Engineer: The surface this binder covers is a stretch of loops and short helix, with several aromatic side chains and lysines, on a CBS domain-containing protein from an unclassified Bdellovibrio.

The target sequence is: MTAIEPAHAKDVMTKKVVTIPVGRSLEDAVEVMRDLRVRHLPIVDNQGAIVGVLTSKDFSYLKDLSKFHVETFMSVPVEWVDEDTPLRQAILRMIEKKISCLLISDERRELAGIITAEDLLWFLAQHLEKEEKKHSPLTILDVQSLDEIANQISLTGL

The starting minibinder, 65 residues long, is: MKLTEDDIQKALRLYRAFKESPDDEDVQEQYARYAANEFGLDEDELYYNFKNMSEEEFEEWLKEQ

Predicted starting complex, target first:
């Protein structure tokens, strides 16, 4: 069985992380998320620290999003792993914590990137595509292998 | 149906925002509606509890949901 290790958080993270300050309206945040096509928006305080993450929601039933502040609706705590964290460990952290977003820190403990559950699904889809190509159509040189498969099918009653 | 600790903390932030908006009943109603949708709770009960419970009573009530 092919393991995904030694892939690390830095190999799949999105490096250009857009943030929004505490005190900004939910309207501003929804606009940013729509315009930049992001579903997770880290919230920063006036000292630059990440204090939570706002996740894309259908807010259409709320009236006048300008009256609501991002920090009221954010998810806390923010989960961090370092960029050298094995991807398997990052995935298990997300499953255990029931979260869809991890922030990635660099050697200086600064924000280096973000990993989302969507990113991991895309990474998995690419891996599965590569595995499908490895099992591409048989060639004439595989005639003996076809005989072996046929014999196995007969033995299983297929 | 069962609220996680993170769900409880988010509901408490909504509770505080509700209490900090005493003069805007439309905003208060919208906090209750959002929380009801987010946590799968009854909107009218949630509005009543936001309005009438202390933070400690509300947190205890949340833990029972």
């Amino acid at each position: 069985m092919t393991a995904i290790e030694p892939a690390h958080a830095k190999d799949v993270m999105t490096k250009k992380v857009v943030t929004i300050p505490v005190g900004r309206s939910l309207e501003d945040a929804v606009e940013v998320m729509r315009d930049l096509r992001v579903r997770h928006l880290p919230i920063v305080d006036n000292q630059g620290a990440i204090v939570g993450v706002l996740t894309s929601k259908d807010f259409s039933y709320l009236k006048d999003l300008s009256k609501f502040h991002v920090e009221t609706f954010m998810s806390v705590p923010v989960e961090w792993v370092d960029e050298d964290t094995p991807l398997r460990q990052a995935i298990l952290r997300m499953i255990e914590k029931k979260i869809s977003c991890l922030l990635i820190s660099d050697e200086r403990r600064e924000l280096a990137g973000i990993i989302t559950a969507e990113d991991l699904l895309w990474f998995l889809a690419q891996h599965l595509e590569k595995e499908e190509k490895k099992h591409s159509p048989l060639t004439i040189l595989d005639v003996q292998s076809l005989d072996e498969i046929a014999n196995q099918i007969s033995l299983t009653g297929l | 149906m069962k609220l996680t600790e993170d769900d409880i903390q988010k509901a408490l932030r909504l509770y505080r925002a509700f209490k900090e908006s005493p003069d805007d009943e439309d905003v208060q109603e919208q906090y209750a509606r959002y929380a009801a949708n987010e946590f799968g709770l009854d909107e009218d009960e949630l509005y009543y509890n936001f309005k009438n419970m202390s933070e400690e009573e509300f947190e205890e009530w949340l833990k029972e949901q």

Analyst: All structures and binding effects here are predictions, not experimental findings. The binder's helix 1 lies along target residues T72 to V76, while helix 2 covers a patch including the target's Y61, L62, F68 and F73. Each design is compared with the best so far, the incumbent.

Engineer: The binder's N37, in helix 2, rests against target Y61. Does N37R leave binding better or worse?

Analyst: Better, in the prediction, so N37R is carried forward. Arginine still meets target Y61, and its longer chain and positive charge may suit the aromatic ring.

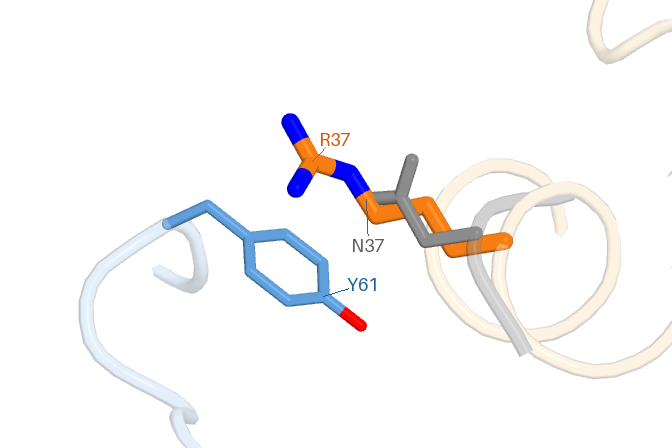
N37R beside target Y61, with the old side chain gray, the new one orange and the target residue blue. Here and below, any dashes link polar atoms that lie close in one sampled model; a bond that most other predictions lack is treated as absent in the text.

Engineer: In helix 1, K10 and R13 hydrogen-bond to the target backbone at F73 and M74. In helix 2, Q30 does so at target K63, and R37 meets target Y61. Would K10I/R13K/Q30E/R37E make the complex more or less stable?

Analyst: Far less stable, as modelled. No reliable pose emerges. Disturbing three backbone bonds could be costly, but no single replacement can be blamed.

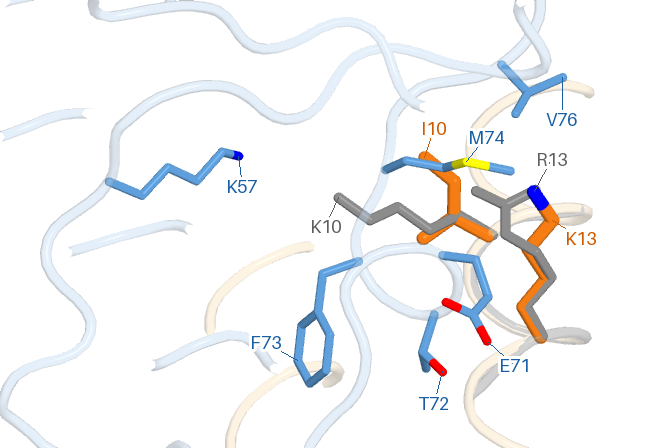
R13K and K10I overlaid on the earlier pose, with target K57, E71, T72, F73, M74 and V76.

Engineer: The binder's K10 touches target F73, A17 grazes target T72, loop residue D24 forms a salt bridge with target K67, and Y34 contacts target F59 and F73. Does K10E/A17M/D24G/Y34F favour binding or disfavour it?

Analyst: It strongly disfavours predicted binding, and the binder's placement is uncertain. Glycine cannot keep the salt bridge, which may contribute.

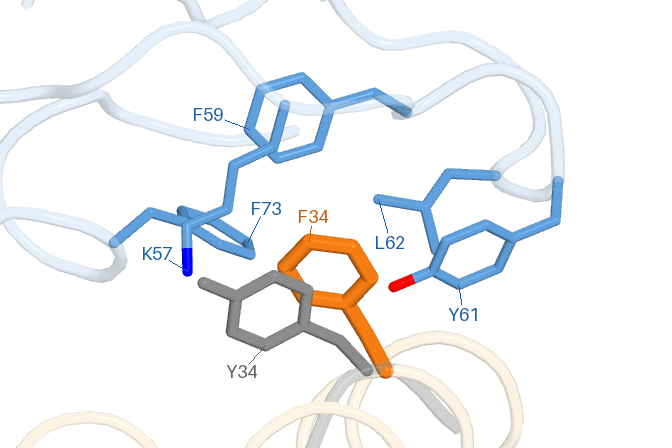
Y34F overlaid on the earlier pose, with target K57, F59, Y61, L62 and F73.

Engineer: Besides its backbone bond, the binder's Q30 nestles against target L62, K63 and F68. Is Q30H a stronger or weaker binder than the incumbent?

Analyst: A much weaker one, by prediction. Histidine keeps those contacts, though the binder's R13 leaves target V76. The rigid ring may fit less well, but the contacts hardly explain so large a drop.

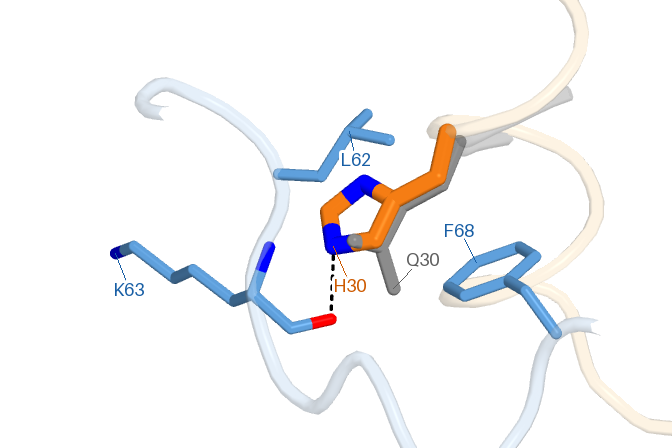
Q30H with target L62, K63 and F68.

Engineer: The binder's R13 reaches target M74 and V76, Y31 lies against target F68 and F73, R37 meets target Y61, and E38 pairs with target K57. Is binding better or worse with R13K/Y31F/R37K/E38D?

Analyst: Predicted binding is far worse, with no dependable pose. Every charge is preserved, so reach and hydrogen-bonding geometry probably matter somewhere in this set.

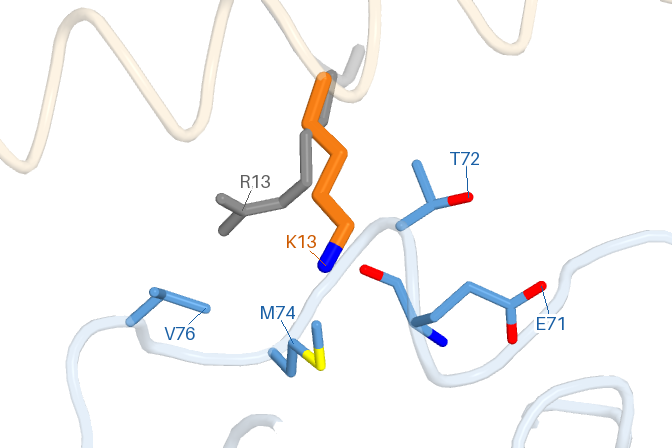
R13K overlaid on the earlier pose, with target E71, T72, M74 and V76.

Engineer: The binder's A17 brushes target T72, Y31 touches target F68 and F73, and R33 and R37 share target Y61. Would A17F/Y31W/R33K/R37I make the complex more or less stable?

Analyst: Much less stable, in the model, and its arrangement is unresolved. The larger rings might crowd the interface, or the arginines might be missed.

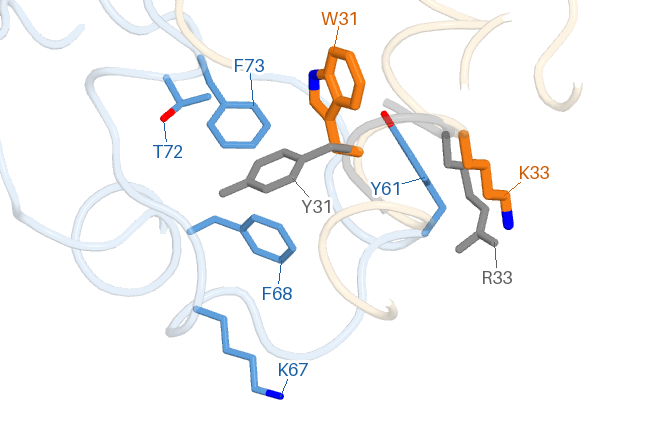
Y31W and R33K overlaid on the earlier pose, with target Y61, K67, F68, T72 and F73.

Engineer: Y31L alone replaces the helix 2 ring that touches target F68 and F73. Does it favour binding or disfavour it?

Analyst: Neither, it seems from the prediction, so the incumbent stays. Leucine keeps target F68 but loses F73, while the binder's R13 trades target V76 for a backbone bond at target E71. A smaller hydrophobic side chain appears sufficient.

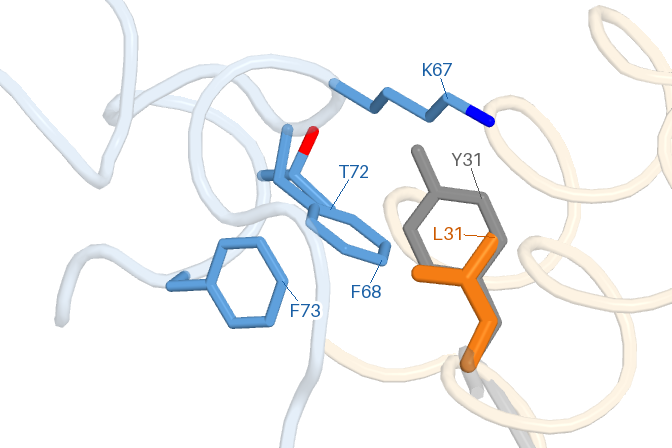
Y31L with target K67, F68, T72 and F73.

Engineer: K10Y/R13N/Q30W/R37W changes the binder residues that bond to the target backbone at F73, M74 and K63, plus a partner of target Y61. A stronger binder or a weaker one?

Analyst: A far weaker one is expected, with no trustworthy placement. Three bulky aromatics may be hard to fit where flexible polar chains sit, though their effects cannot be separated.

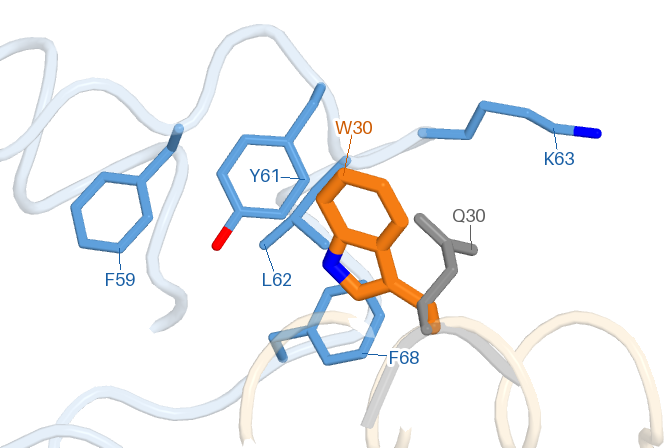
Q30W overlaid on the earlier pose, with target F59, Y61, L62, K63 and F68.

Engineer: The binder's Y34, in helix 2, leans on target F59 and F73. Does Y34I leave binding better or worse?

Analyst: Far worse, as computed. Isoleucine touches target Y61, L62, F68 and F73, but the binder's K10 loses target F73 and its R13 loses target V76. The shorter, branched side chain may reseat the binder unfavourably despite having more neighbours.

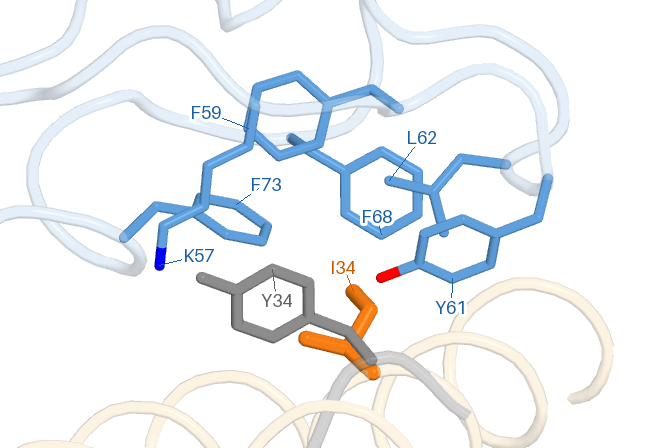
Y34I with target K57, F59, Y61, L62, F68 and F73.

Engineer: The binder's D6 skims target V76 and P77, K10 holds target F73, A17 grazes target T72, and D24 pairs with target K67. Is the complex more or less stable with D6N/K10A/A17L/D24E?

Analyst: Far less stable, by prediction. The pose is too uncertain for contacts to explain why.

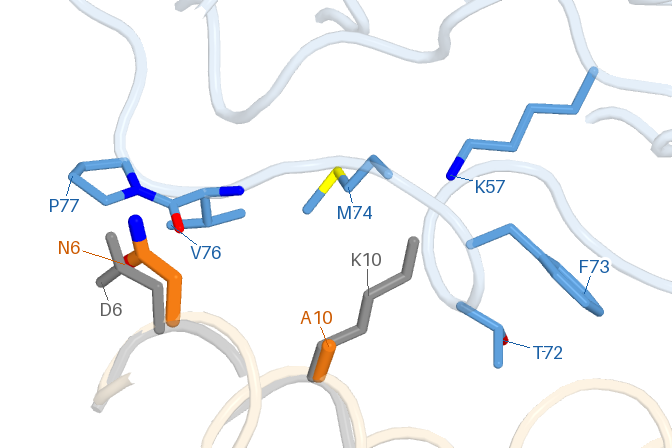
K10A and D6N overlaid on the earlier pose, with target K57, T72, F73, M74, V76 and P77.

Engineer: The binder's R13 bonds to the backbone of target M74 and lies against target V76. Does R13V favour binding or disfavour it?

Analyst: It disfavours modelled binding. Valine touches target T72 instead. The binder's K10 loses target F73 and its L14 loses target T72, although its Y34 gains a hydrogen bond to target K57. Valine's short, nonpolar side chain cannot bond to the backbone, a likely cost.

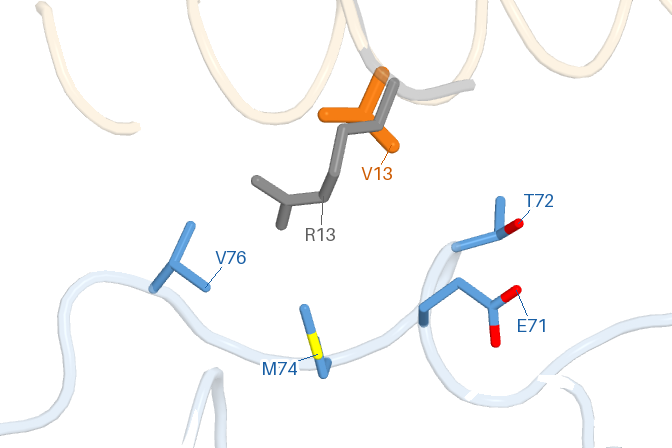
R13V with target E71, T72, M74 and V76.

Engineer: R13Y puts a ring in place of that same partner of target M74 and V76. Stronger or weaker than the incumbent?

Analyst: Much weaker, in the prediction. Tyrosine settles on target E71 and T72 without the backbone bond. Again the binder's Y34 bonds to target K57 and its L14 leaves target T72. Bulk apparently cannot substitute for arginine's charged, hydrogen-bonding tip.

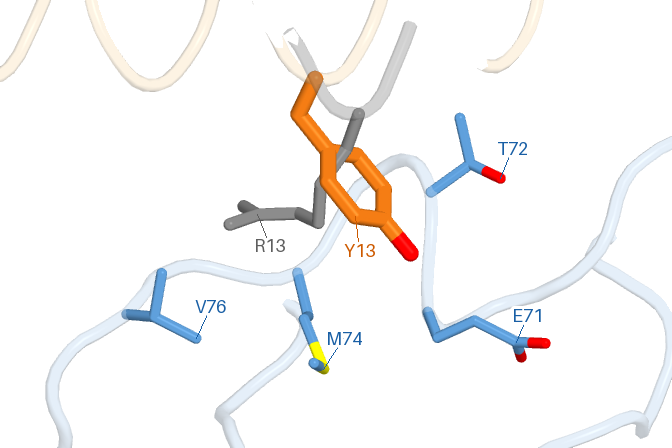
R13Y with target E71, T72, M74 and V76.

Engineer: The binder's R13 and Q30 bond to the target backbone, Y31 meets target F68 and F73, and R37 meets target Y61. Is binding better or worse with R13K/Q30H/Y31L/R37D?

Analyst: Far worse, as modelled, with no settled pose. Q30H is very damaging alone and could account for this, though the others may contribute.

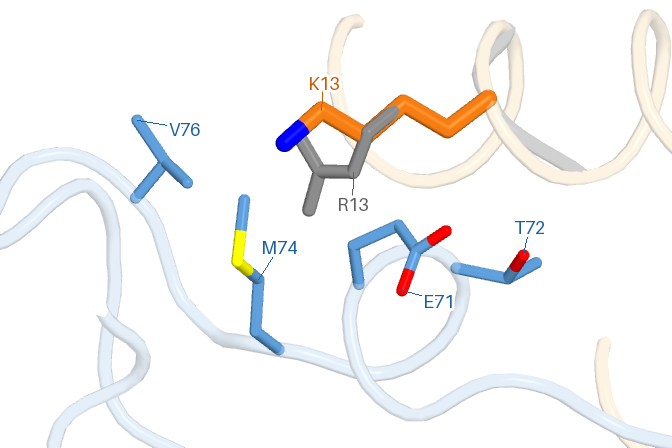
R13K overlaid on the earlier pose, with target E71, T72, M74 and V76.

Engineer: The binder's L14 touches target T72, Q30 and Y31 both contact target F68, and R33 rests on target Y61. Would L14I/Q30P/Y31E/R33Y make the complex more or less stable?

Analyst: Much less stable, by computation, and no clear binding mode appears. Proline may distort helix 2, and glutamate would put a charge beside the target's phenylalanines.

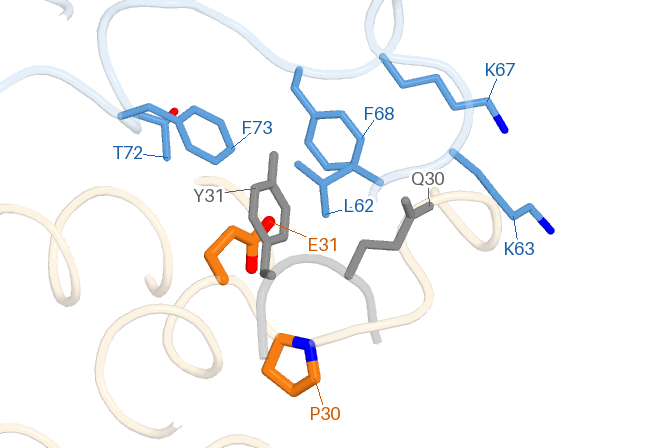
Y31E and Q30P overlaid on the earlier pose, with target L62, K63, K67, F68, T72 and F73.

Engineer: In the binder's helix 1, E5 and I8 make no lasting target contact and L14 touches target T72. Its Y31 meets target F68 and F73. Does E5K/I8V/L14V/Y31L favour binding or disfavour it?

Analyst: It favours predicted binding, and all four join N37R in the incumbent. K5 and V8 stay off the target, V14 keeps target T72, and L31 keeps only target F68. The binder's R13 adds a backbone bond at target E71, while its Y34 loses target F59. Y31L alone also gives that bond, without benefit, but here R13 retains target V76 too. That may help, though no single replacement earns the credit.

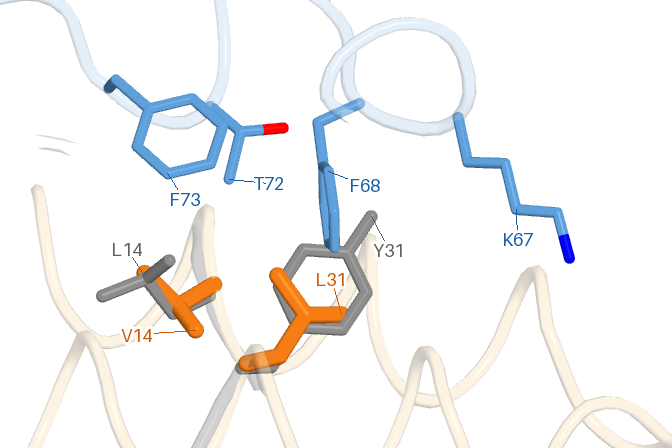
Y31L and L14V with target K67, F68, T72 and F73.

Engineer: The binder's K10 touches target F73 and bonds to its backbone, but sits near the like-charged target K57. Is K10D a stronger or weaker binder?

Analyst: Neither; it is predicted to bind equivalently, so K10 stays. Aspartate bonds to the backbone of target V76 instead. The binder's D6 gains target P77, and its R13 loses the bond to target E71. Relief of repulsion may offset the lost contacts.

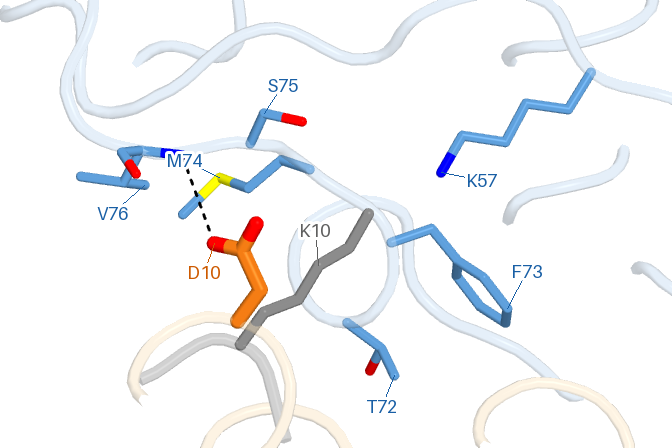
K10D with target K57, T72, F73, M74, S75 and V76.

Engineer: S54 lies in a binder loop without persistent target contact. Does S54T leave binding better or worse?

Analyst: Neither; computed binding looks about equal, and S54 stays. Threonine also makes no lasting contact, which probably explains it.

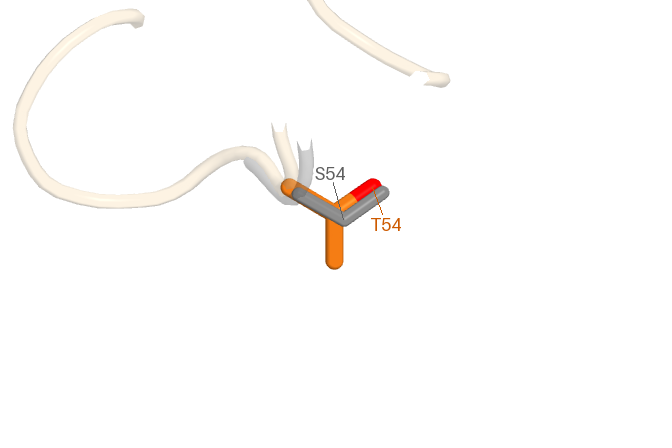
S54T, with no target residue near enough to draw.

Engineer: The binder's R13 now bonds to the target backbone at E71 and M74 and touches target V76. Would R13K alone make the complex more or less stable?

Analyst: Less stable, in the model. Lysine only grazes target E71 and T72. The binder's K10 moves away from target F73 and K57, while its D6 gains target P77 and its L31 gains target F73. Charge alone seems insufficient: arginine's branched tip is better suited to bridging backbone carbonyls.

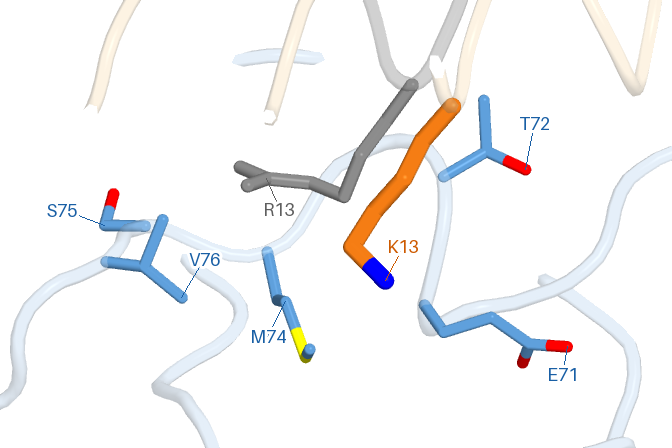
R13K with target E71, T72, M74, S75 and V76.

Engineer: The binder's V8 is off the interface, Q30 contacts target L62, K63 and F68, and R33 and R37 share target Y61. Does V8I/Q30N/R33K/R37D favour binding or disfavour it?

Analyst: It strongly disfavours predicted binding. I8 stays clear and K33 keeps target Y61, but D37 loses it. N30 keeps target L62 and F68 but loses target K63, backbone bond included. The binder's Y34 gains target Y61, and its R13 leaves target V76. Shortening positions 30 and 37 is a plausible cause, though neither is isolated.

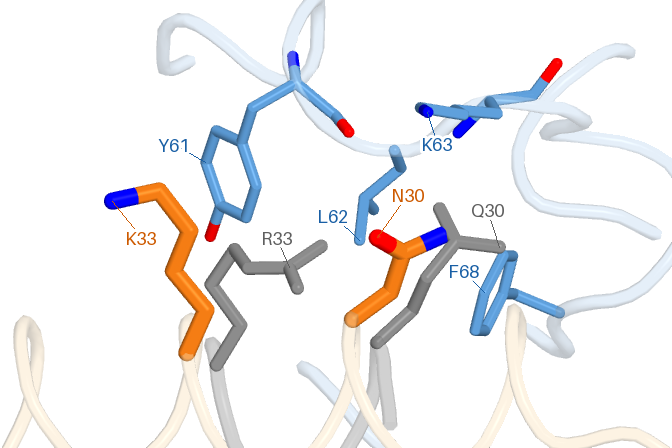
Q30N and R33K with target Y61, L62, K63 and F68.

Engineer: Which design is best overall?

Analyst: The one carrying E5K/I8V/L14V/Y31L/N37R, which has a confidently modelled interface and is predicted to bind better than the start.

Its sequence is: MKLTKDDVQKALRVYRAFKESPDDEDVQEQLARYAAREFGLDEDELYYNFKNMSEEEFEEWLKEQ

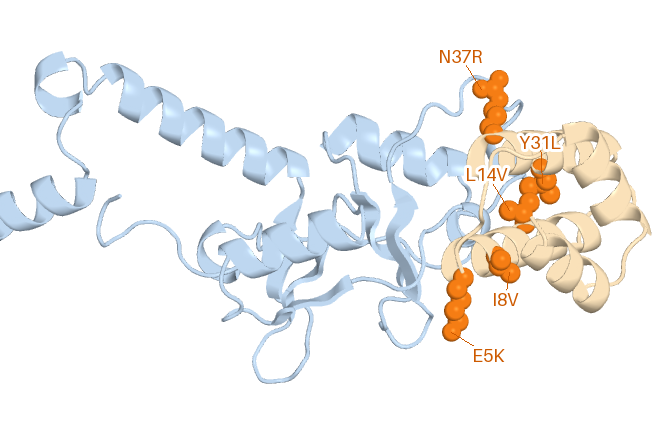
The whole final complex, with the target pale blue, the binder pale orange and side chains that differ from the start as orange spheres.

Engineer: What does this target want from a binder?

Analyst: The predictions favour long polar side chains that reach its backbone, combined with packing on its aromatic patch. On the binder, that means arginine at 13 for target E71, M74 and V76, glutamine at 30 for target K63, tyrosine over isoleucine at 34 beside target F73, and arginine over asparagine at 37 on target Y61. Position 31 accepts leucine or tyrosine against target F68, and position 10 accepts lysine or aspartate.

The modelled interface also includes salt bridges from the binder's D24 and E38 to target K67 and K57, and packing by the binder's V14, A17, V27 and R33, though none is tested alone. The predictions argue against valine, tyrosine or even lysine at 13, and histidine at 30. They also discourage replacing several polar contact residues at once, even when every charge is preserved.